# Designing a nanobody against a Micromonosporaceae serine/threonine protein kinase

The target is a serine/threonine protein kinase from Micromonosporaceae, possibly a single domain of it: MLSRKALTRIGATAVAVGAALTLTPGQAQAAYTPQGVCGSDYYVQRSHGLSGARVYLLYNGSYNCVVAIKTSSVGTPTRITAGLQVEGQGWALDTGLYRYYAGPVKARAAGKCVRFFGYHGGENYTSPWGNCG

The starting nanobody, numbered sequentially along its chain, is: QVQLQESGGGLVQPGGSLRLSCAASGDISKFNFQGWYRQSPGKQRELVATIVNDMPSPHVYSVKGRFTISRENAKNAWYLQMNSLKPEDTGVYYCHAFRFDEPASWGQGTQVTVSS

Folding the sequences together gives this model.
Amino acid sequence: MLSRKALTRIGATAVAVGAALTLTPGQAQAAYTPQGVCGSDYYVQRSHGLSGARVYLLYNGSYNCVVAIKTSSVGTPTRITAGLQVEGQGWALDTGLYRYYAGPVKARAAGKCVRFFGYHGGENYTSPWGNCG
Amino acid sequence: QVQLQESGGGLVQPGGSLRLSCAASGDISKFNFQGWYRQSPGKQRELVATIVNDMPSPHVYSVKGRFTISRENAKNAWYLQMNSLKPEDTGVYYCHAFRFDEPASWGQGTQVTVSS
């Protein structure tokens, strides 16, 4: 199982070349980037800062995706939450003690508005409704 | 805005127990997130334990198995039972709560000191 909250353990498995391979800029950046978590066909629509993290809403033409990515205590488990709500539905949430990020939380809204939620470090944020296409 | 007030802190010997209480001025059944943070001297505030959508979870690995969070909706209160206390647990303990679409509420803190 590839953990969505962990930097890939590429370096841990490789000997002389593995440390260099585990830290290829593309893979490391993908593990810490909104597109790396949500998928390369997603683009950031909105984002908001939290205490030691940033929460992002992305869209790929069909699906919305929310990810909250840590900027402090990176690699140390802390409670972090990403949430996505489609108009007329309840919240879809991913919350836990994570090293790197929460999410992806994905949903198709089919012409309905969405909003997103993030929590880290004692700070929460809920976006206005938007992205109604 | 719901107001939160901690109680139950104090001085205790290593290996001892304390029960912290957080009393809320309003209906706690509306919260999506309830919990406890602590701040030790010289360190950043850290989340100790939480209830998220009625599911309890300890958060700091060093307290796993020693601290238990619980709540009583009828009393508008939740609790942190702290067992097998260590000097490293010394700090100010804050209760913390929010609904997903409202800013978080914080208590003013209660001191816990674990010392021989």
């Amino acid at each position: 199982m590839l953990s969505r909250k962990a930097l890939t353990r590429i370096g841990a498995t490789a000997v002389a070349v593995g440390a260099a391979l585990t830290l290829t800029p593309g893979q490391a950046q993908a593990a810490y980037t909104p597109q790396g978590v949500c998928g390369s066909d997603y683009y950031v629509q909105r984002s908001h800062g939290l205490s030691g993290a940033r929460v992002y809403l992305l869209y790929n033409g069909s699906y919305n995706c929310v990810v909250a990515i840590k900027t402090s205590s990176v690699g140390t488990p802390t409670r972090i939450t990403a949430g996505l709500q489609v108009e007329g539905q309840g919240w879809a949430l991913d919350t836990g003690l994570y090293r790197y990020y929460a999410g992806p939380v994905k949903a198709r809204a089919a012409g309905k508005c969405v909003r997103f939620f993030g929590y880290h470090g004692g700070e929460n944020y809920t976006s206005p409704w938007g992205n109604c296409g | 805005q719901v107001q939160l007030q901690e109680s139950g802190g104090g001085l205790v010997q290593p290996g001892g127990s304390l029960r912290l209480s957080c009393a809320a001025s309003g209906d706690i059944s509306k919260f999506n997130f309830q919990g406890w943070y602590r701040q030790s001297p010289g360190k950043q505030r850290e989340l100790v334990a939480t209830i998220v959508n009625d599911m309890p979870s300890p958060h700091v690995y060093s307290v796993k198995g020693r601290f238990t969070i619980s709540r009583e909706n009828a009393k508008n209160a939740w609790y942190l039972q702290m067992n097998s206390l260590k000097p490293e647990d010394t700090g100010v303990y804050y209760c913390h709560a929010f609904r997903f679409d409202e800013p978080a509420s914080w208590g003013q803190g209660t001191q816990v000191t674990v010392s021989s």

All structures and binding effects described here come from computation rather than experiment.

Design 1. The nanobody takes D54W and P56S in CDR2 and F98Y in CDR3, and is predicted to bind much more weakly than the start. Asp54 and Pro56 have no lasting contact with the target, while Phe98 lies against the target's Phe117, Tyr119 and Asn124. The variant has no reliable modelled position, so its new contacts cannot be read. The starting nanobody remains the working design.

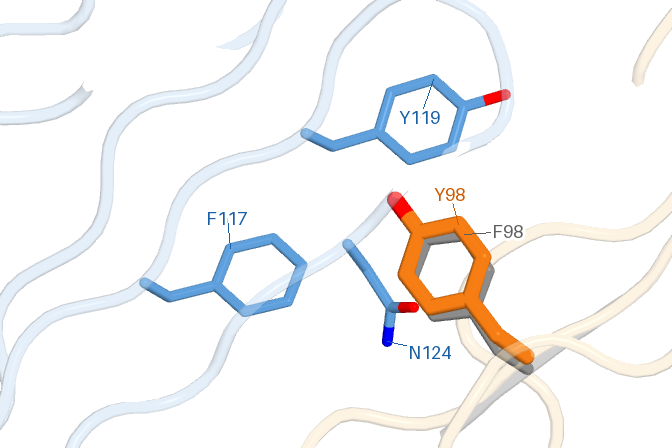
F98Y is shown with the old side chain in gray, the new one in orange, and target residues Phe117, Tyr119 and Asn124 in blue. Each close-up shows one of several predicted models, with close polar atoms joined by dashes; the discussion ignores those that don't recur across predictions.

Design 2. D54W and F98Y, with Pro56 left in place, are predicted to impair binding severely. Again the variant cannot be placed with confidence, so the loss does not require P56S. The bulky tryptophan, the hydroxyl added to the packed ring at 98, or their combination could be responsible. The pair is dropped.

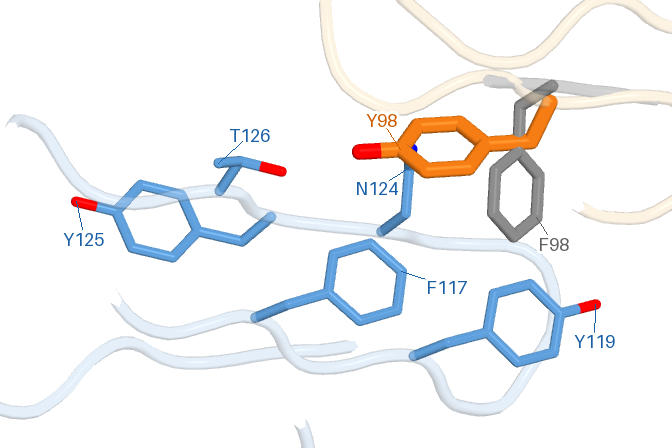
F98Y is overlaid on the working design's pose, near target Phe117, Tyr119 and Asn124.

Design 3. With D54W, P58S and F98Y, the nanobody is predicted to bind far more weakly. Pro58 in CDR2 only grazes the target's Leu97, and a more flexible serine there does not restore a dependable pose. The shared pair of swaps remains the likely cause, and the working design stays as it is.

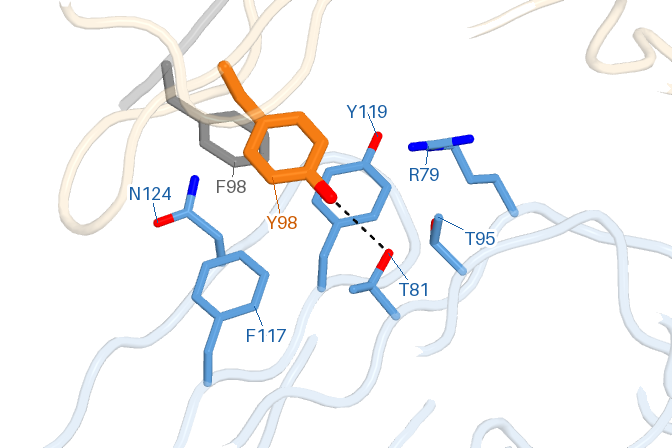
F98Y appears among target residues including Arg79, Phe117, Tyr119 and Asn124.

Design 4. The CDR2 swaps N53I and P58H are predicted to impair binding. Asn53 just reaches the target's Leu93, as Pro58 does its Leu97. An isoleucine might seem a good neighbor for leucine, but the variant's placement is uncertain, and such light original contacts do not explain the loss. Neither swap is kept.

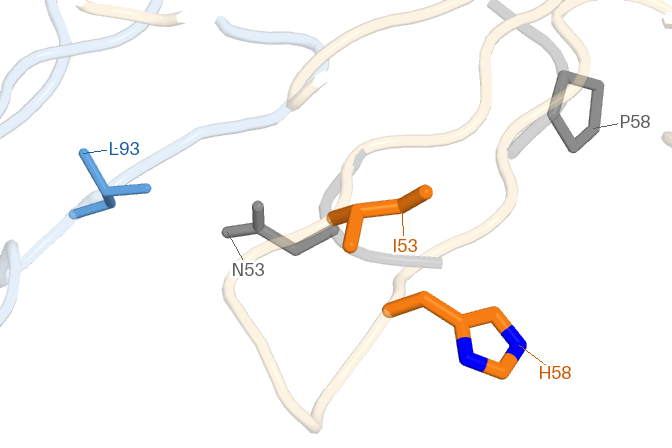
P58H and N53I are laid onto the working design's pose, with target Leu93 drawn.

Design 5. Carrying only D101N in CDR3, the nanobody is predicted to bind much more weakly. Asp101 sits at the edge of contact with the target's Arg115 and Thr126, and the variant has no trustworthy pose. Asparagine keeps the size of aspartate but removes its charge, which suggests that attraction to Arg115 matters even without close contact. Asp101 stays.

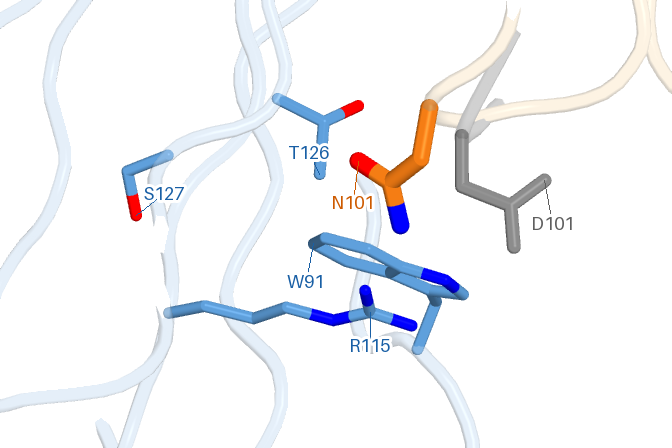
D101N is superimposed on the working design's pose, near target Trp91, Arg115 and Thr126.

Design 6. Combining N53D in CDR2 with F100M and A104P in CDR3 is predicted to impair binding greatly. Asn53 is peripheral, but Phe100 nestles against the target's Trp91, Leu93 and Phe117. Backbone hydrogen bonds also link Phe100 to target Thr126 and Ala104 to target Asn124. Methionine lacks a flat ring and proline lacks a backbone NH, so either might disturb this arrangement, though no reliable pose shows how. The swaps are discarded.

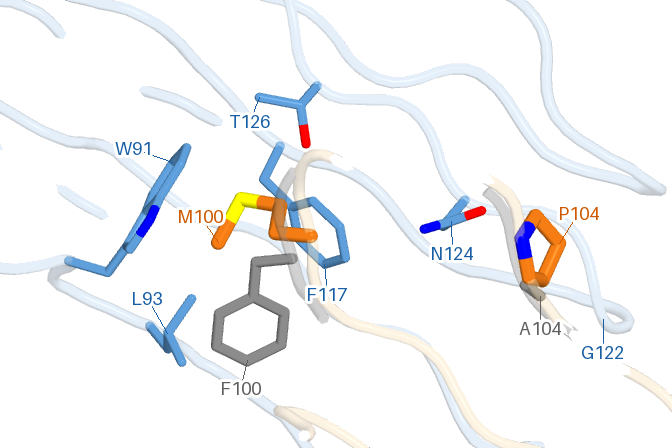
F100M and A104P are overlaid on the working design's pose, with target residues including Trp91, Leu93, Phe117 and Asn124.

Design 7. H96N, a single swap at the base of CDR3, is predicted to impair binding sharply. His96 hydrogen-bonds to the target's Tyr119 and rests against both that residue and Gly122. The variant cannot be positioned reliably. Asparagine can also form hydrogen bonds, so the reach and ring shape of histidine probably matter. His96 is retained.

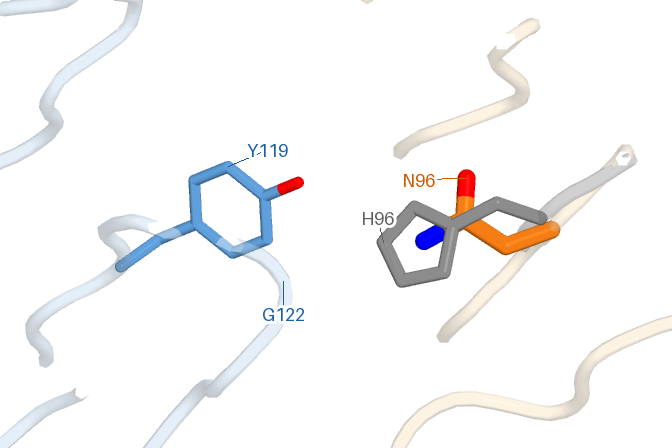
H96N is laid onto the working design's pose beside target Tyr119 and Gly122.

Design 8. F33L, S57G and F100S alter all three CDRs, giving a nanobody predicted to bind far more weakly. Phe33 lies against the target's Arg79 and Tyr119, and Ser57 hydrogen-bonds to that same arginine. A small, polar serine seems a poor substitute for Phe100 on its hydrophobic patch, but the new contacts are uncertain and no swap is isolated. None is carried forward.

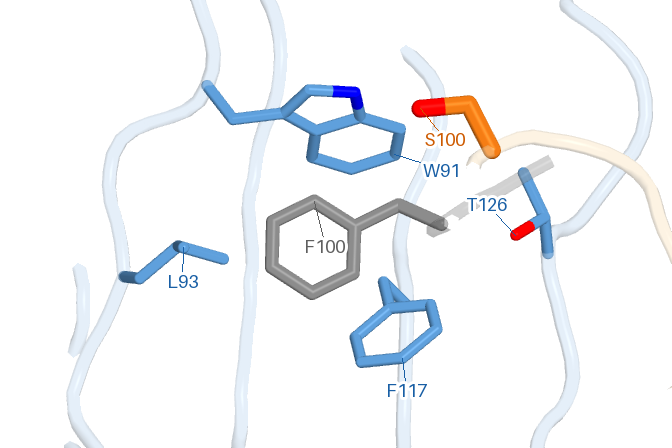
F100S is superimposed on the working design's pose, with target Trp91, Leu93, Phe117 and Thr126.

Design 9. P56S in CDR2 joins F98Y and R99G in CDR3, and the result is predicted to bind more tightly. Ser56, like the proline, makes no consistent contact, and Tyr98 keeps the packing against target Phe117, Tyr119 and Asn124. Where Arg99 only brushes Asn124, Gly99 forms a backbone hydrogen bond to it. The pose shifts, and the nanobody's Asp101 gains a salt bridge to target Arg115. Its Phe33 leaves target Arg79 and Tyr119 for Phe117, and its Tyr37 loses a hydrogen bond to the backbone of target Gly122. Glycine may let CDR3 settle closer, although the credit belongs to the swaps as a set. Since Tyr98 is tolerated here, D54W becomes the stronger suspect in designs 1 to 3, unless Tyr98 depends on Gly99. This becomes the working design.

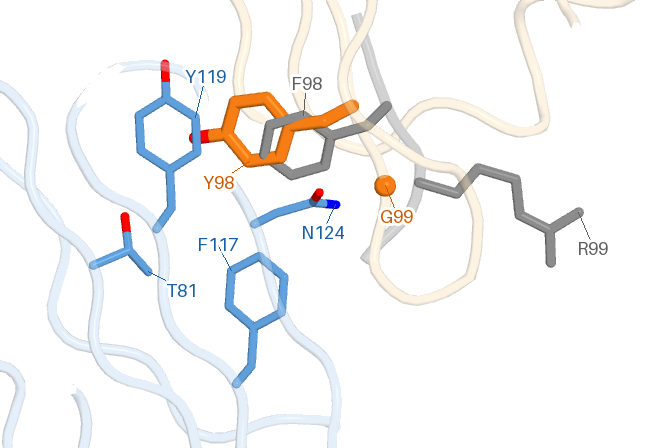
F98Y and R99G are shown with target Thr81, Phe117, Tyr119 and Asn124.

Design 10. Adding F100W and A104E to CDR3 of the new working design is predicted to impair binding severely. Phe100 still covers the target's Trp91, Leu93 and Phe117, and Ala104 bonds through its backbone to target Asn124. Tryptophan may be too large, or glutamate may bring an unwelcome charge, but there is no dependable pose to decide between them. Both are left behind.

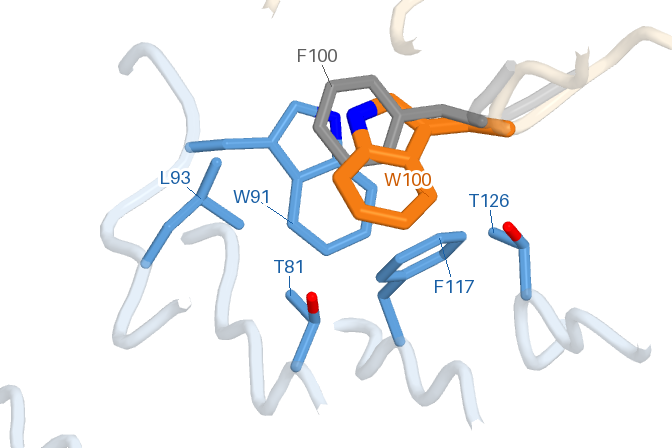
F100W is overlaid on the working design's pose, near target Trp91, Leu93 and Phe117.

Design 11. With H96M and F100R in CDR3, the nanobody is predicted to bind much more weakly. Methionine cannot reproduce the histidine's hydrogen bond to target Tyr119, and arginine brings a charge to the hydrophobic patch under Phe100. Either could explain why the variant finds no clear position. The working design is unchanged.

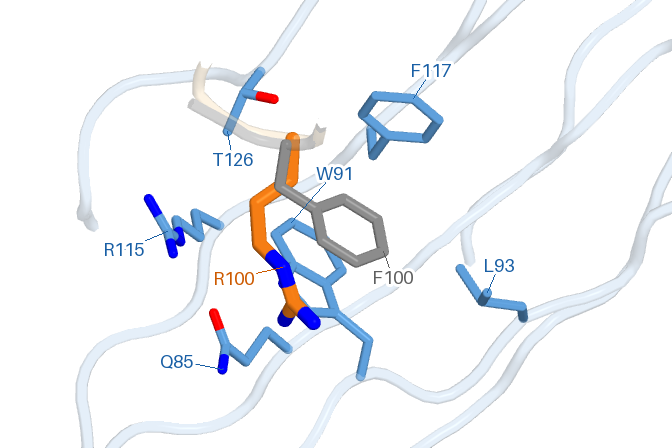
F100R is laid onto the working design's pose, with target residues including Trp91, Leu93, Arg115 and Phe117.

Design 12. F33I in CDR1 and F100L in CDR3 are together predicted to impair binding greatly. Both phenylalanines lean on the target's Phe117 in the working design, while the contacts of their replacements are uncertain. The swaps preserve hydrophobicity, so ring size or shape probably counts at one or both positions. Both rings stay.

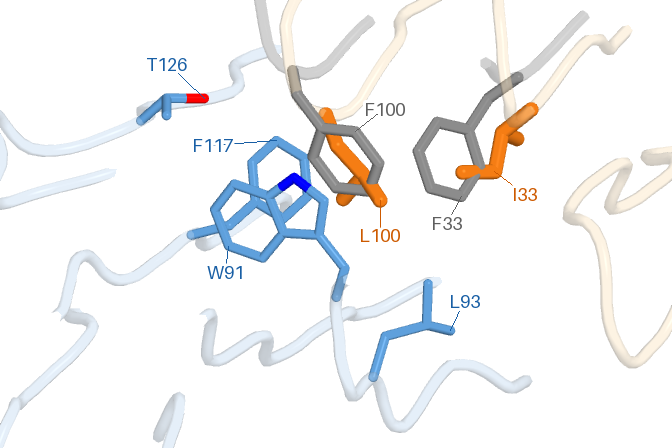
F100L and F33I appear with target Trp91, Leu93, Phe117 and Thr126.

Design 13. The CDR3 swaps H96I and F100I yield a nanobody predicted to bind far more weakly. Isoleucine offers neither a polar group for the target's Tyr119 nor a flat face for the patch around its Phe117. That is a plausible reason for the loss, though the variant cannot be placed well enough to check it. The swaps are set aside.

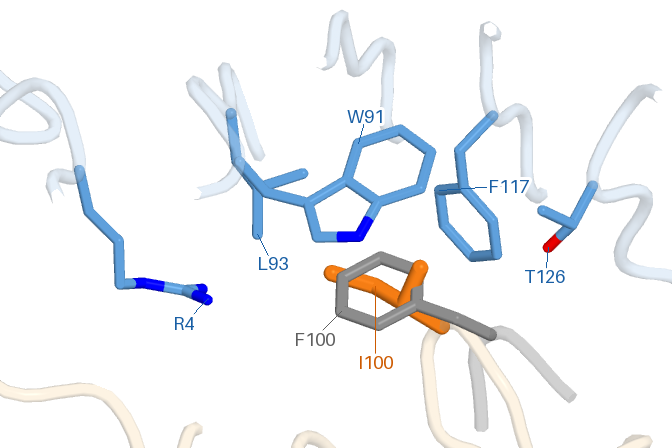
F100I is shown with target residues including Trp91, Leu93, Phe117 and Thr126.

Design 14. F31L, alone in CDR1, is predicted to improve binding. Neither the phenylalanine nor the leucine makes lasting contact with the target, so the contacts do not explain the gain. An indirect effect on loop shape is possible. Leu31 joins the working design.

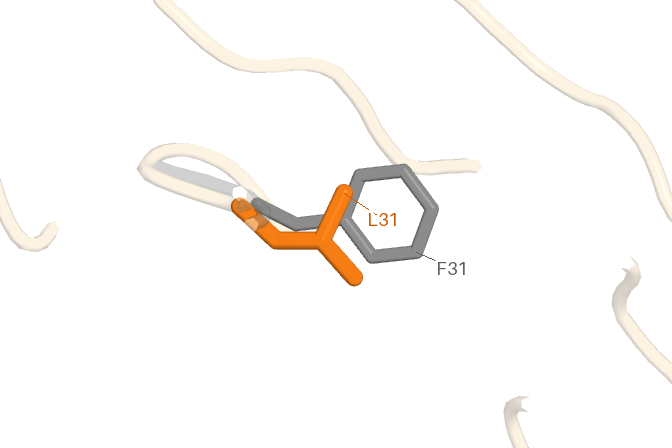
F31L is shown with no target residue near enough to draw.

Design 15. With D54H and P58S in CDR2, the nanobody is predicted to bind more tightly. Asp54 only skims the target's Trp91, whereas His54 hydrogen-bonds to its backbone and packs against both Trp91 and Leu93. Position 58 has no consistent contact before or after, and the nanobody's Thr50 gains a hydrogen bond to target Arg79. A compact, polar ring seems well suited to a spot offering both hydrophobic side chains and an accessible backbone, though Ser58 may help by loosening the loop. Both swaps are kept.

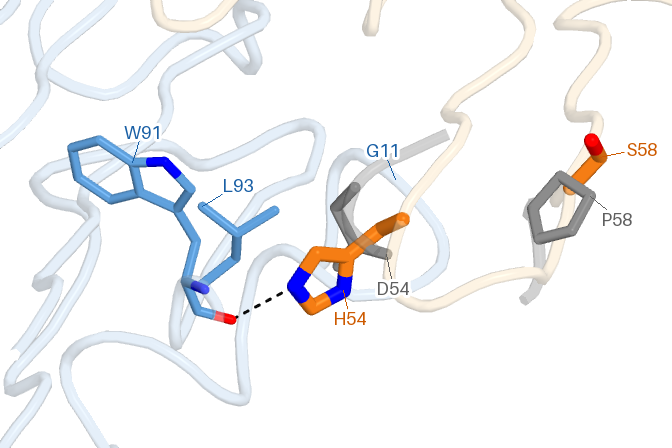
D54H and P58S are shown with target residues including Trp91 and Leu93.

Design 15 is the best overall. It carries F31L, D54H, P56S, P58S, F98Y and R99G, has a confidently modelled interface, and is predicted to bind much more tightly than the start.

Its sequence is: QVQLQESGGGLVQPGGSLRLSCAASGDISKLNFQGWYRQSPGKQRELVATIVNHMSSSHVYSVKGRFTISRENAKNAWYLQMNSLKPEDTGVYYCHAYGFDEPASWGQGTQVTVSS

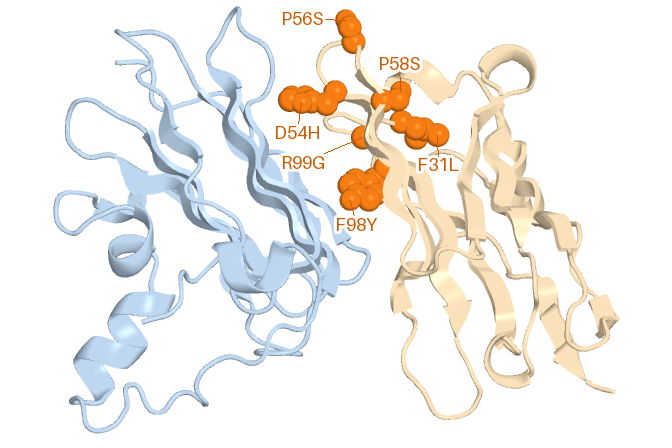
The whole final complex shows the target in pale blue and the nanobody in pale orange, with side chains that differ from the start as orange spheres.

The predictions favor a binder that lays CDR3 along the target's strands. The nanobody's Gly99, Glu102 and Ala104 make backbone hydrogen bonds to target Asn124, and Phe100 does the same with target Thr126. The preferred side chains are histidine at 96 for target Tyr119, an aromatic ring at 98, phenylalanine at 100 for target Trp91, Leu93 and Phe117, and a negative charge at 101 for target Arg115.

Around this core, the best model places the nanobody's Phe33 on target Phe117, His54 on target Trp91 and Leu93, and the polar Thr50 at target Arg79. The framework contributes too: Tyr37 hydrogen-bonds to target Tyr119, Leu47 and Tyr61 cover target Leu97, and Trp106 rests on target Gly122.

The clearest swaps to avoid are H96N and D101N, each predicted to impair binding greatly by itself. The predictions also disfavor every design that replaces Phe100, Phe33 or Ala104, or puts tryptophan at 54, although those swaps are only ever tested alongside others.